# Minibinder design against a DUF385 domain-containing protein

The target was a DUF385 domain-containing protein from Actinomycetes.

Target sequence: MSSESTPATAYGRPTTTGPQPLASYQGALNGVMKVLLRVPVISRGIGSRLLTFTVVGRKSGKTYVIPVAYTRHEGKLLVGTRLWPWTKNLRPGEPATVRVKGRQRLADWELFTDEQGVVELFGVIARDNHTNAKFNGIGFEPDGSPSLADLHQAWAKGCAVIRLTLR

Starting binder: MKKYNYTPADRKLFALIKAAARKGNEESINKVESLIKKGGFDLDVFAYLAVDEQDQLAAFLVVGLRERISQ

Predicted starting complex, target first:
């Protein structure tokens, strides 16, 4: 890996080359996360952090189900995502259908695609979920805070945040 | 509330999905993708299984597989 594979940002130079492609998992398996995932209690005993979205394909009309990680924050749920493809099937003005903790719920949703919103909220996600952080190319400072340069890079490469309010 | 019924074939393939997610190499991912296509498996099944087991790596791979297959 070259020492300058990514350009500097207003927050300094990123520590990674950015988020993993959706069809690739090599970054998630080659780092610290491999060690953490070999501890069964951690991988199984941590509370619920996955939910499903049910989305309707915009062209096909067919429903399909997407599993996503979520982070609890200020009474709401944060979902880190890439804008494309399933995210574009959320219909403005309509609640999302989710299944969380075994129950189907309607949720109001907000989509954050702006730099400030993504850096802030994906930063919350990264601190809470190191697997998600690794997958999205977000490293950490010695004090445990996520790298702002890595968060900016993730935003620039298409990461967004959905904030869900369960009804 | 609808509960999804998982067949033995679904569970066997999901075990391969979990293994592929942990290996992370193209060969293992391509093999699982091929099995899904040839067997006509419903990816929604694997989304539910990933959530039921709270397996984040499997969930990430299920999203990636849907992208690859729907192309």
């Amino acid at each position: 890996m070259s020492s300058e594979s990514t350009p500097a940002t207003a927050y300094g130079r990123p520590t990674t080359t950015g988020p993993q492609p959706l069809a690739s998992y090599q970054g998630a398996l080659n780092g610290v996360m491999k060690v953490l995932l070999r501890v069964p209690v951690i991988s199984r005993g941590i509370g619920s952090r996955l939910l499903t979205f049910t989305v309707v394909g915009r062209k096909s009309g067919k429903t399909y189900v997407i599993p996503v990680a979520y982070t609890r924050h200020e009474g709401k749920l944060l979902v880190g995502t890439r804008l494309w493809p399933w995210t574009k099937n959320l219909r403005p003005g309509e609640p999302a259908t989710v299944r969380v903790k075994g129950r189907q719920r309607l949720a109001d949703w907000e989509l954050f695609t702006d730099e400030q919103g993504v850096v802030e909220l994906f930063g919350v996600i990264a601190r809470d979920n190191h697997t998600n952080a690794k997958f999205n190319g977000i490293g950490f400072e010695p004090d445990g805070s996520p790298s702002l340069a890595d968060l900016h890079q993730a935003w620039a490469k298409g990461c967004a945040v959905i904030r869900l309010t369960l009804r | 509330m609808k509960k999804y019924n998982y067949t033995p074939a679904d569970r066997k393939l999901f075990a391969l999905i979990k293994a592929a997610a942990r290996k992370g190499n193209e060969e293992s991912i391509n093999k699982v993708e091929s099995l899904i296509k040839k067997g006509g498996f419903d990816l929604d099944v694997f989304a539910y299984l990933a959530v039921d087991e709270q397996d984040q790596l499997a969930a990430f791979l299920v999203v990636g597989l849907r992208e690859r297959i729907s192309q």

All structures and binding effects described here were predicted by computer, and none was measured.

Round 1. Ala47Tyr and Gln56Met in the binder were predicted to diminish binding sharply. Ala47, in helix 3, had rested against the target's Val65 and Pro67, while Gln56, in helix 4, had packed on target Leu50, Ala69 and Thr131 and hydrogen-bonded to Asn129. The variant could not be placed reliably. Tyrosine may have been too bulky for the alanine's site, though the two effects could not be separated. The starting design remained the template.

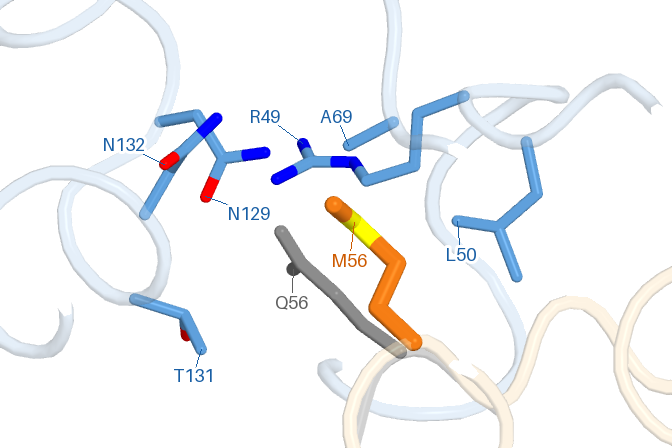
Gln56Met, overlaid on the earlier pose, near target Leu50, Asn129 and Thr131, with the old side chain gray, the new one orange and target residues blue. Throughout, dashed lines are the polar contacts of just the one model drawn; a bond that most other predictions lack is treated as absent in the text.

Round 2. Gln56Tyr and Phe60Trp, both in helix 4, left predicted binding about the same and were not kept. Tyr56 preserved the glutamine's packing but lost the hydrogen bond to target Asn129. Trp60 stayed on target Phe135 and left Asn132. New contacts, from binder Met1 to target Gln104 and binder Tyr48 to target Thr52, may have offset these losses.

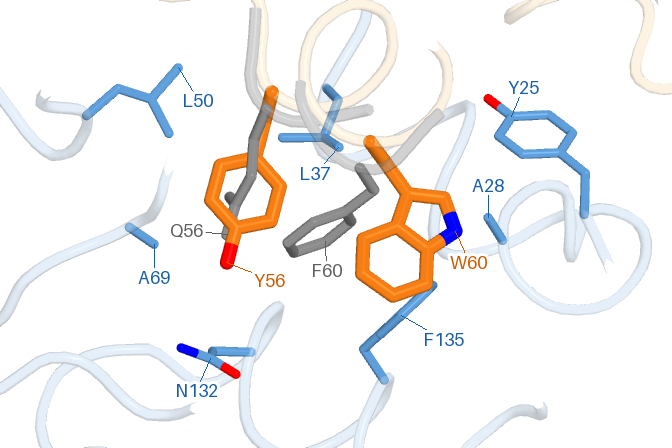
Gln56Tyr and Phe60Trp with target Leu50, Ala69, Asn132 and Phe135.

Round 3. With Asn25Ser and Asp44Ile, the binder underperformed badly in silico and was dropped. Asn25, in a loop, had made no lasting contact, but Asp44 in helix 3 had packed on target Tyr64 and Val65 and hydrogen-bonded to the Val65 backbone. No dependable pose emerged. An isoleucine side chain cannot form hydrogen bonds, which made position 44 the likelier cause.

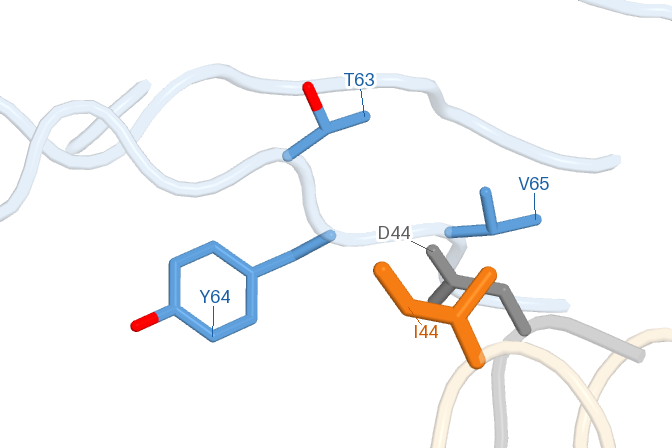
Asp44Ile beside target Thr63, Tyr64 and Val65.

Round 4. Asp52Glu and Ala59Phe were predicted to destabilize the complex severely, and the template stood. Asp52 in helix 3 had only grazed target Arg99, whereas Ala59 in helix 4 had sat against target Leu50 and Pro67. The variant's position on the target was uncertain. A phenyl ring in place of that methyl group could plausibly have wedged the surfaces apart.

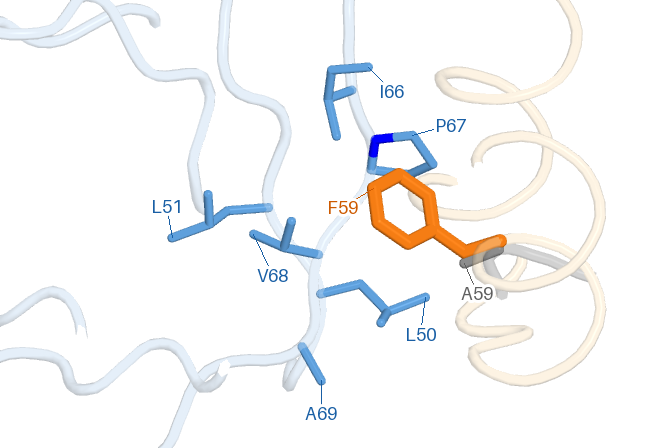
Ala59Phe, overlaid on the earlier pose, among target Leu50, Pro67 and Ala69.

Round 5. Asp55Ser and Val63Met were expected to hurt binding and were set aside. Loop position 55 brushed target Leu50 with either residue. In helix 4, Met63 kept the valine's contact with target Pro67 and also reached Ile66 and Trp84. Although binder Ile29 and Arg66 gained packing too, binder Gln56 came off target Leu50 and binder Glu67 off target Pro85. The longer side chain may have made its contacts at its neighbors' expense.

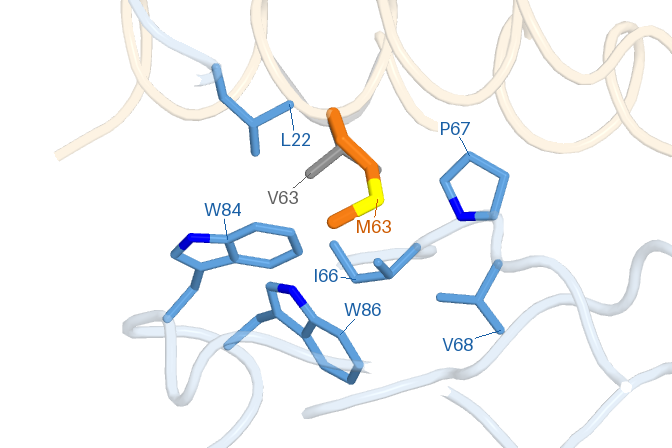
Val63Met with target Ile66, Pro67 and Trp84.

Round 6. Asp44Asn and Gln54Asp were predicted to boost binding, and this design became the template. Asn44 retained the aspartate's contacts and added a hydrogen bond to the backbone of target Thr63. An amide can both donate and accept hydrogen bonds, which probably suited this exposed strand edge. In the binder's loop, Gln54 had packed on target Leu50 and bonded to the Arg49 and Leu50 backbone, while the shorter Asp54 only skimmed that region. Neither change was tested alone.

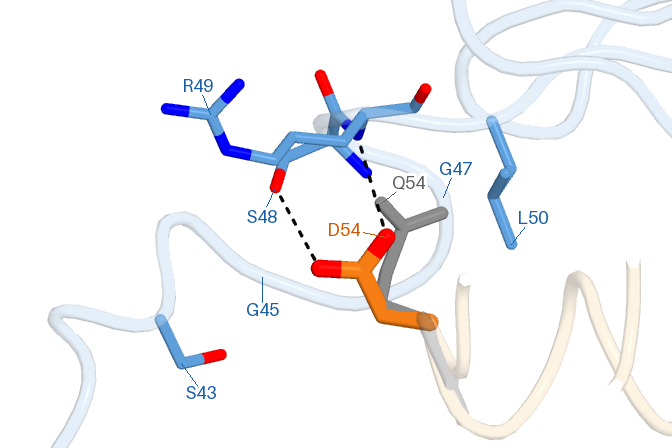
Gln54Asp near target Ser48, Arg49 and Leu50.

Round 7. The helix 4 pair Gln56Glu and Gly64Ile underperformed in silico and was discarded. Glu56 still engaged target Leu50 and Asn129 but no longer packed on Ala69 or Thr131. Ile64 pressed on target Leu22 and Tyr25, where glycine had scarcely reached Leu22. The binder shifted, with its Tyr48 and Val51 picking up contacts. Either a charge beside nonpolar surface or the added bulk could have displaced it.

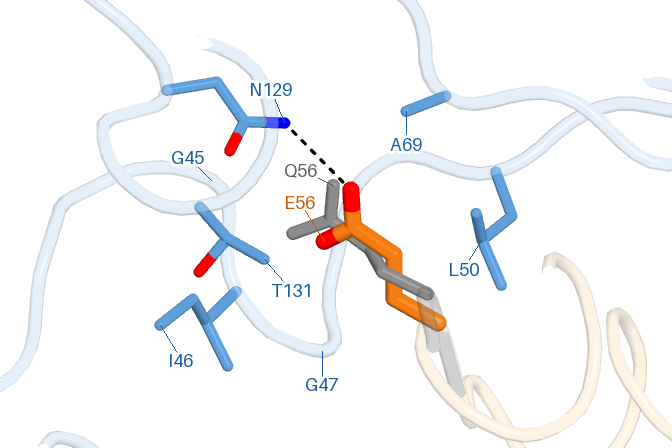
Gln56Glu with target Leu50, Ala69, Asn129 and Thr131.

Round 8. Glu26Gln and Ile29Tyr, in helix 2, were predicted to diminish binding, so the template was retained. Glu26 had lain against target Ala23, and Ile29 against Leu22 and Ala23. Both replacements packed on target Tyr25 instead, and the binder moved, bringing its Val51 onto target Leu51 and Pro67. The larger ring at position 29 may have fitted poorly against this target loop.

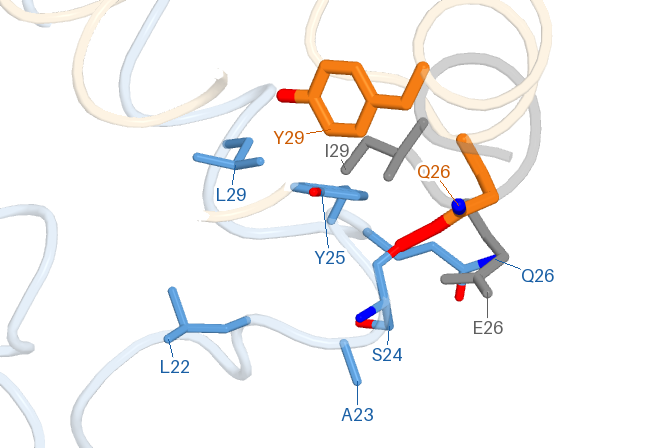
Glu26Gln and Ile29Tyr beside target Leu22, Ala23 and Tyr25.

Round 9. Glu26Phe and Asn44Trp were expected to hurt binding greatly and went no further. With no credible pose, neither Glu26's packing on target Ala23 nor Asn44's bonds to the Thr63 and Val65 backbone had a clear replacement. Together with round 3, this suggested that position 44 needed a small polar side chain, although both rounds carried a second change.

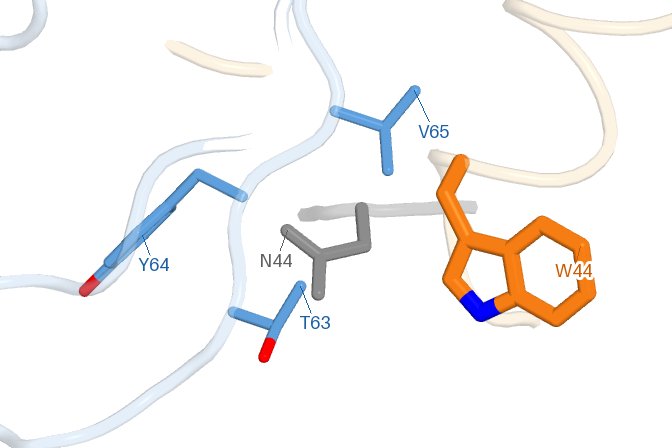
Asn44Trp beside target Thr63, Tyr64 and Val65.

Round 10. A variant carrying Lys3Ile and Tyr48Glu underperformed the template in silico and was not adopted. Ile3, near the binder's N-terminus, packed on target Arg99, where lysine had made no stable contact. Glu48 in helix 3 kept the tyrosine's contact with target Val65 and formed a salt bridge with Arg99. Binder Val51 and Asp54 also gained packing. The contacts did not explain the decline, though exposed salt bridges often contribute little because water competes for both charges.

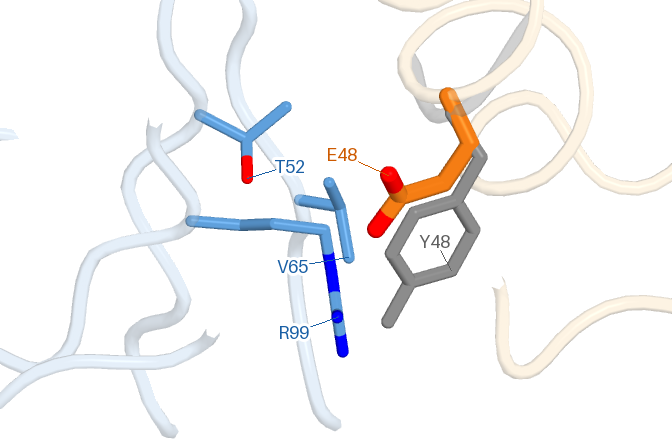
Tyr48Glu with target Thr52, Val65 and Arg99.

Round 11. Lys3Arg and Phe60Asn were predicted to destabilize the complex, leaving the template in place. Arg3 came only lightly into contact with target Arg99. Phe60 had packed on target Asn132 and Phe135, but Asn60 held nothing consistently. The binder slid, gaining packing through its Tyr48 and Val51 while its Glu67 left target Pro85. A small polar residue probably could not replace the ring against this target helix.

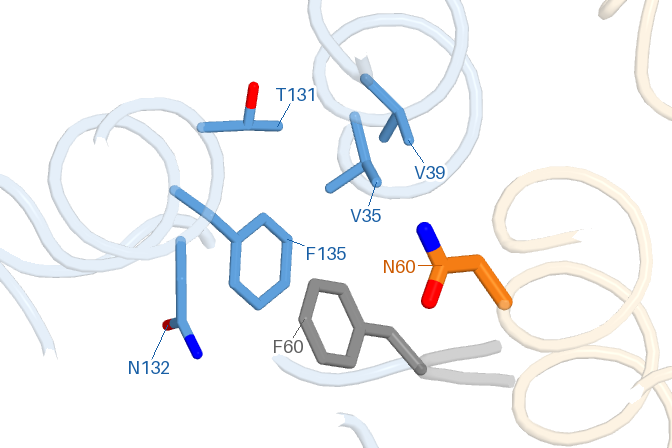
Phe60Asn near target Thr131, Asn132 and Phe135.

Round 12. Gly24Ala and Glu26Gln outperformed the template in silico and were carried forward. Gln26 traded packing on target Ala23 for a hydrogen bond to the Gly27 backbone, and binder Arg68 took up contact with Ala23. Loop position 24 remained peripheral, moving from near target residues 22–24 to near Leu29, Asn30 and Met33. Alanine may have stiffened the binder's loop. Since Glu26Gln had also appeared in round 8, its value seemed to depend on the accompanying change.

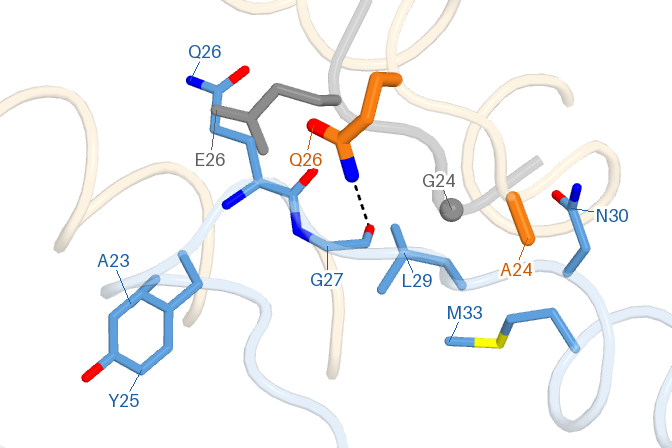
Gly24Ala and Glu26Gln with target Ala23, Gly27, Leu29, Asn30 and Met33.

Round 13. Ala24Lys and Phe60Met were expected to hurt binding and were not retained. Lys24 reached target Leu37 and bonded to the Leu36 and Val39 backbone. Met60 abandoned the phenylalanine's partners, target Asn132 and Phe135, for Val35, Leu36 and Val39. As the binder shifted, its Tyr48 and Val51 gained contacts, but its Gln56 lost target Asn129 and Thr131 and its Ala59 lost Leu50. The new contacts apparently could not compensate for unseating helix 4.

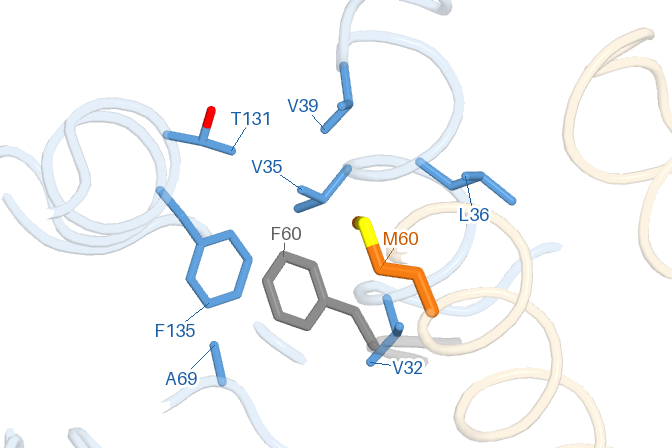
Phe60Met among target Val35, Leu36, Val39 and Phe135.

Round 14. Predicted binding was diminished by Ala21Met and Gln26Glu, and the template stayed. Met21 in helix 1 just reached target Met33 and Leu37, where alanine had no regular partner, and binder Val51 gained packing on target Leu50. Glu26 lost the bond to the target's Gly27 backbone and merely brushed Tyr25. Glutamate lacks the amide's hydrogen-bond donor, which may account for that loss.

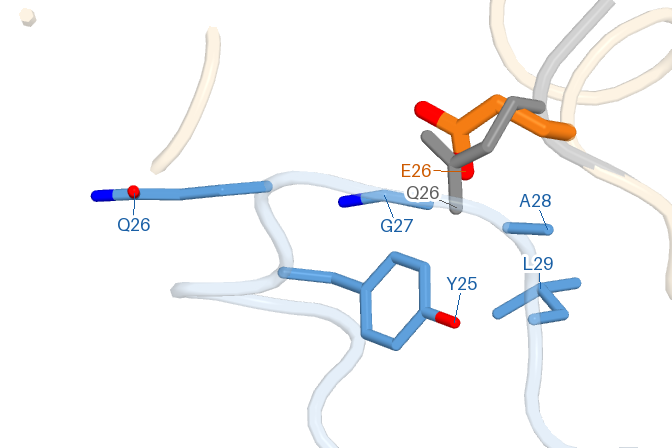
Gln26Glu near target Tyr25 and Gly27.

Round 15. Lys3Asp with Gln26Glu was predicted to destabilize the complex substantially and was dropped. The previously unengaged position 3 formed a salt bridge with target Arg99, but Glu26 lost Gly27 and found no steady substitute. Binder Val51 gained packing while binder Glu67 left target Pro85. The new ion pair may have drawn the binder away from more useful contacts.

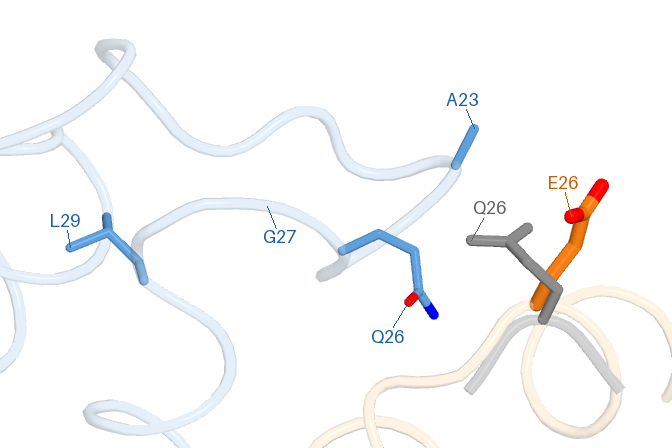
Gln26Glu with target Ala23, Gly27 and Leu29.

Round 16. Lys3Asp and Ala24Gly fell far short of the template in silico and were discarded. Asp3 again paired with target Arg99, now joined by binder Asp52, and binder Val51 gained packing. Gly24, like the alanine, made only glancing contacts, and binder Phe60 lost target Asn132. These modest differences did not account for so large a drop, but Lys3Asp, shared with round 15, was a reasonable suspect.

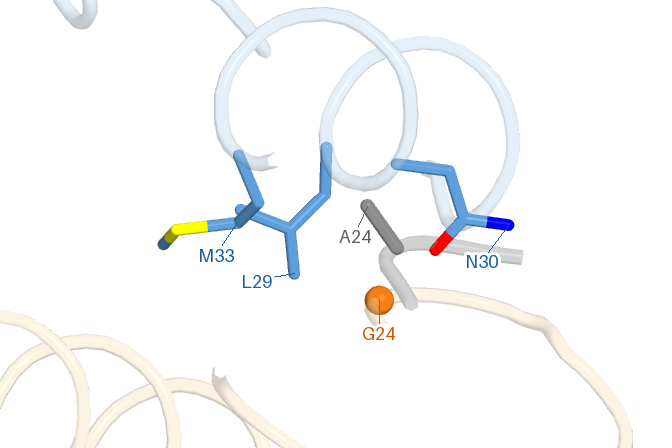
Ala24Gly near target Leu29, Asn30 and Met33.

Round 17. Ala24Val and Val51Met were expected to hurt binding severely and were not kept. Ala24 had sat at the interface's margin, and Val51 in helix 3 had made a backbone-to-backbone hydrogen bond with target Gly47. The variant had no reliable pose. Methionine may have crowded that close approach, or the branched valine may have strained the binder's loop.

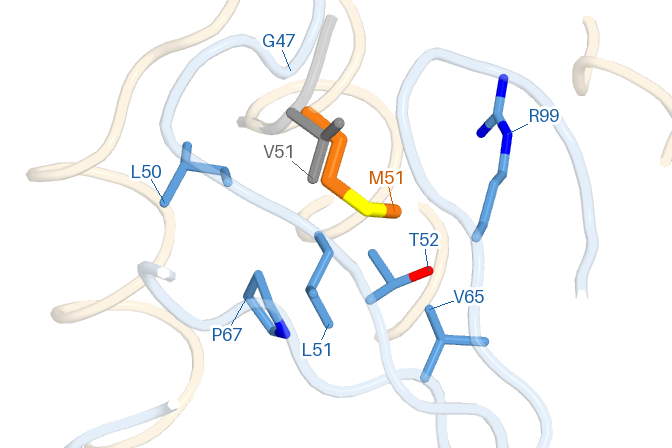
Val51Met, overlaid on the earlier pose, among target Gly47, Leu50, Thr52 and Pro67.

The best design came from round 12 and carried Gly24Ala, Glu26Gln, Asp44Asn and Gln54Asp. It far outperformed the starting binder in silico, with a confidently predicted interface.

Final binder: MKKYNYTPADRKLFALIKAAARKANQESINKVESLIKKGGFDLNVFAYLAVDEDDQLAAFLVVGLRERISQ

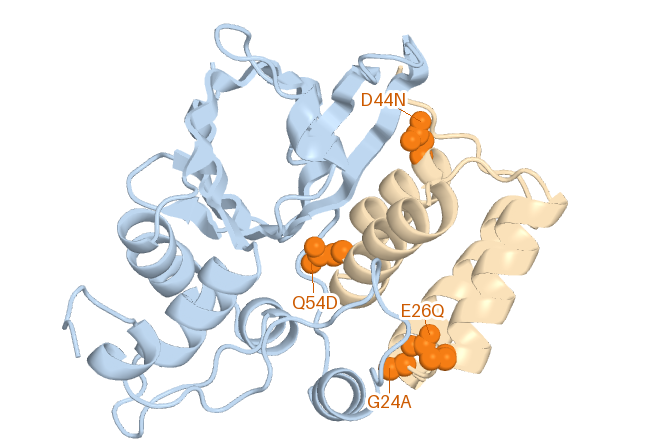
The final complex, with the target pale blue, the binder pale orange and side chains differing from the start as orange spheres.

The predictions favored a binder with helices 3 and 4 laid closely over the target's Leu50 and its Thr63–Pro67 strand. Compact nonpolar residues suited the center, with binder Ala47, Ala59, Val62 and Val63 surrounding target Pro67. Binder Tyr48 covered target Val65, and binder Val51 approached the backbone of target Gly47.

Around this core, the predictions favored polar side chains able to bond to the target's backbone: binder Asn44 to Thr63 and Val65, Arg66 to Val65, Gln26 to Gly27, and Asp54, in the final model, to Ser48 and Arg49. Binder position 60 fared best as an aromatic residue against target Phe135. Gln56 bridged target Leu50, Asn129 and Thr131, although tyrosine was tolerated there alongside Trp60. Alanine was preferred at binder position 24.

Because every change came paired, the cautions remain inferences. The predictions argued against enlarging binder positions 47, 51, 59, 63 or 64, placing a hydrophobic residue at 44, or removing the ring at 60. They also gave no reason to pursue target Arg99, since every variant that formed a salt bridge with it underperformed.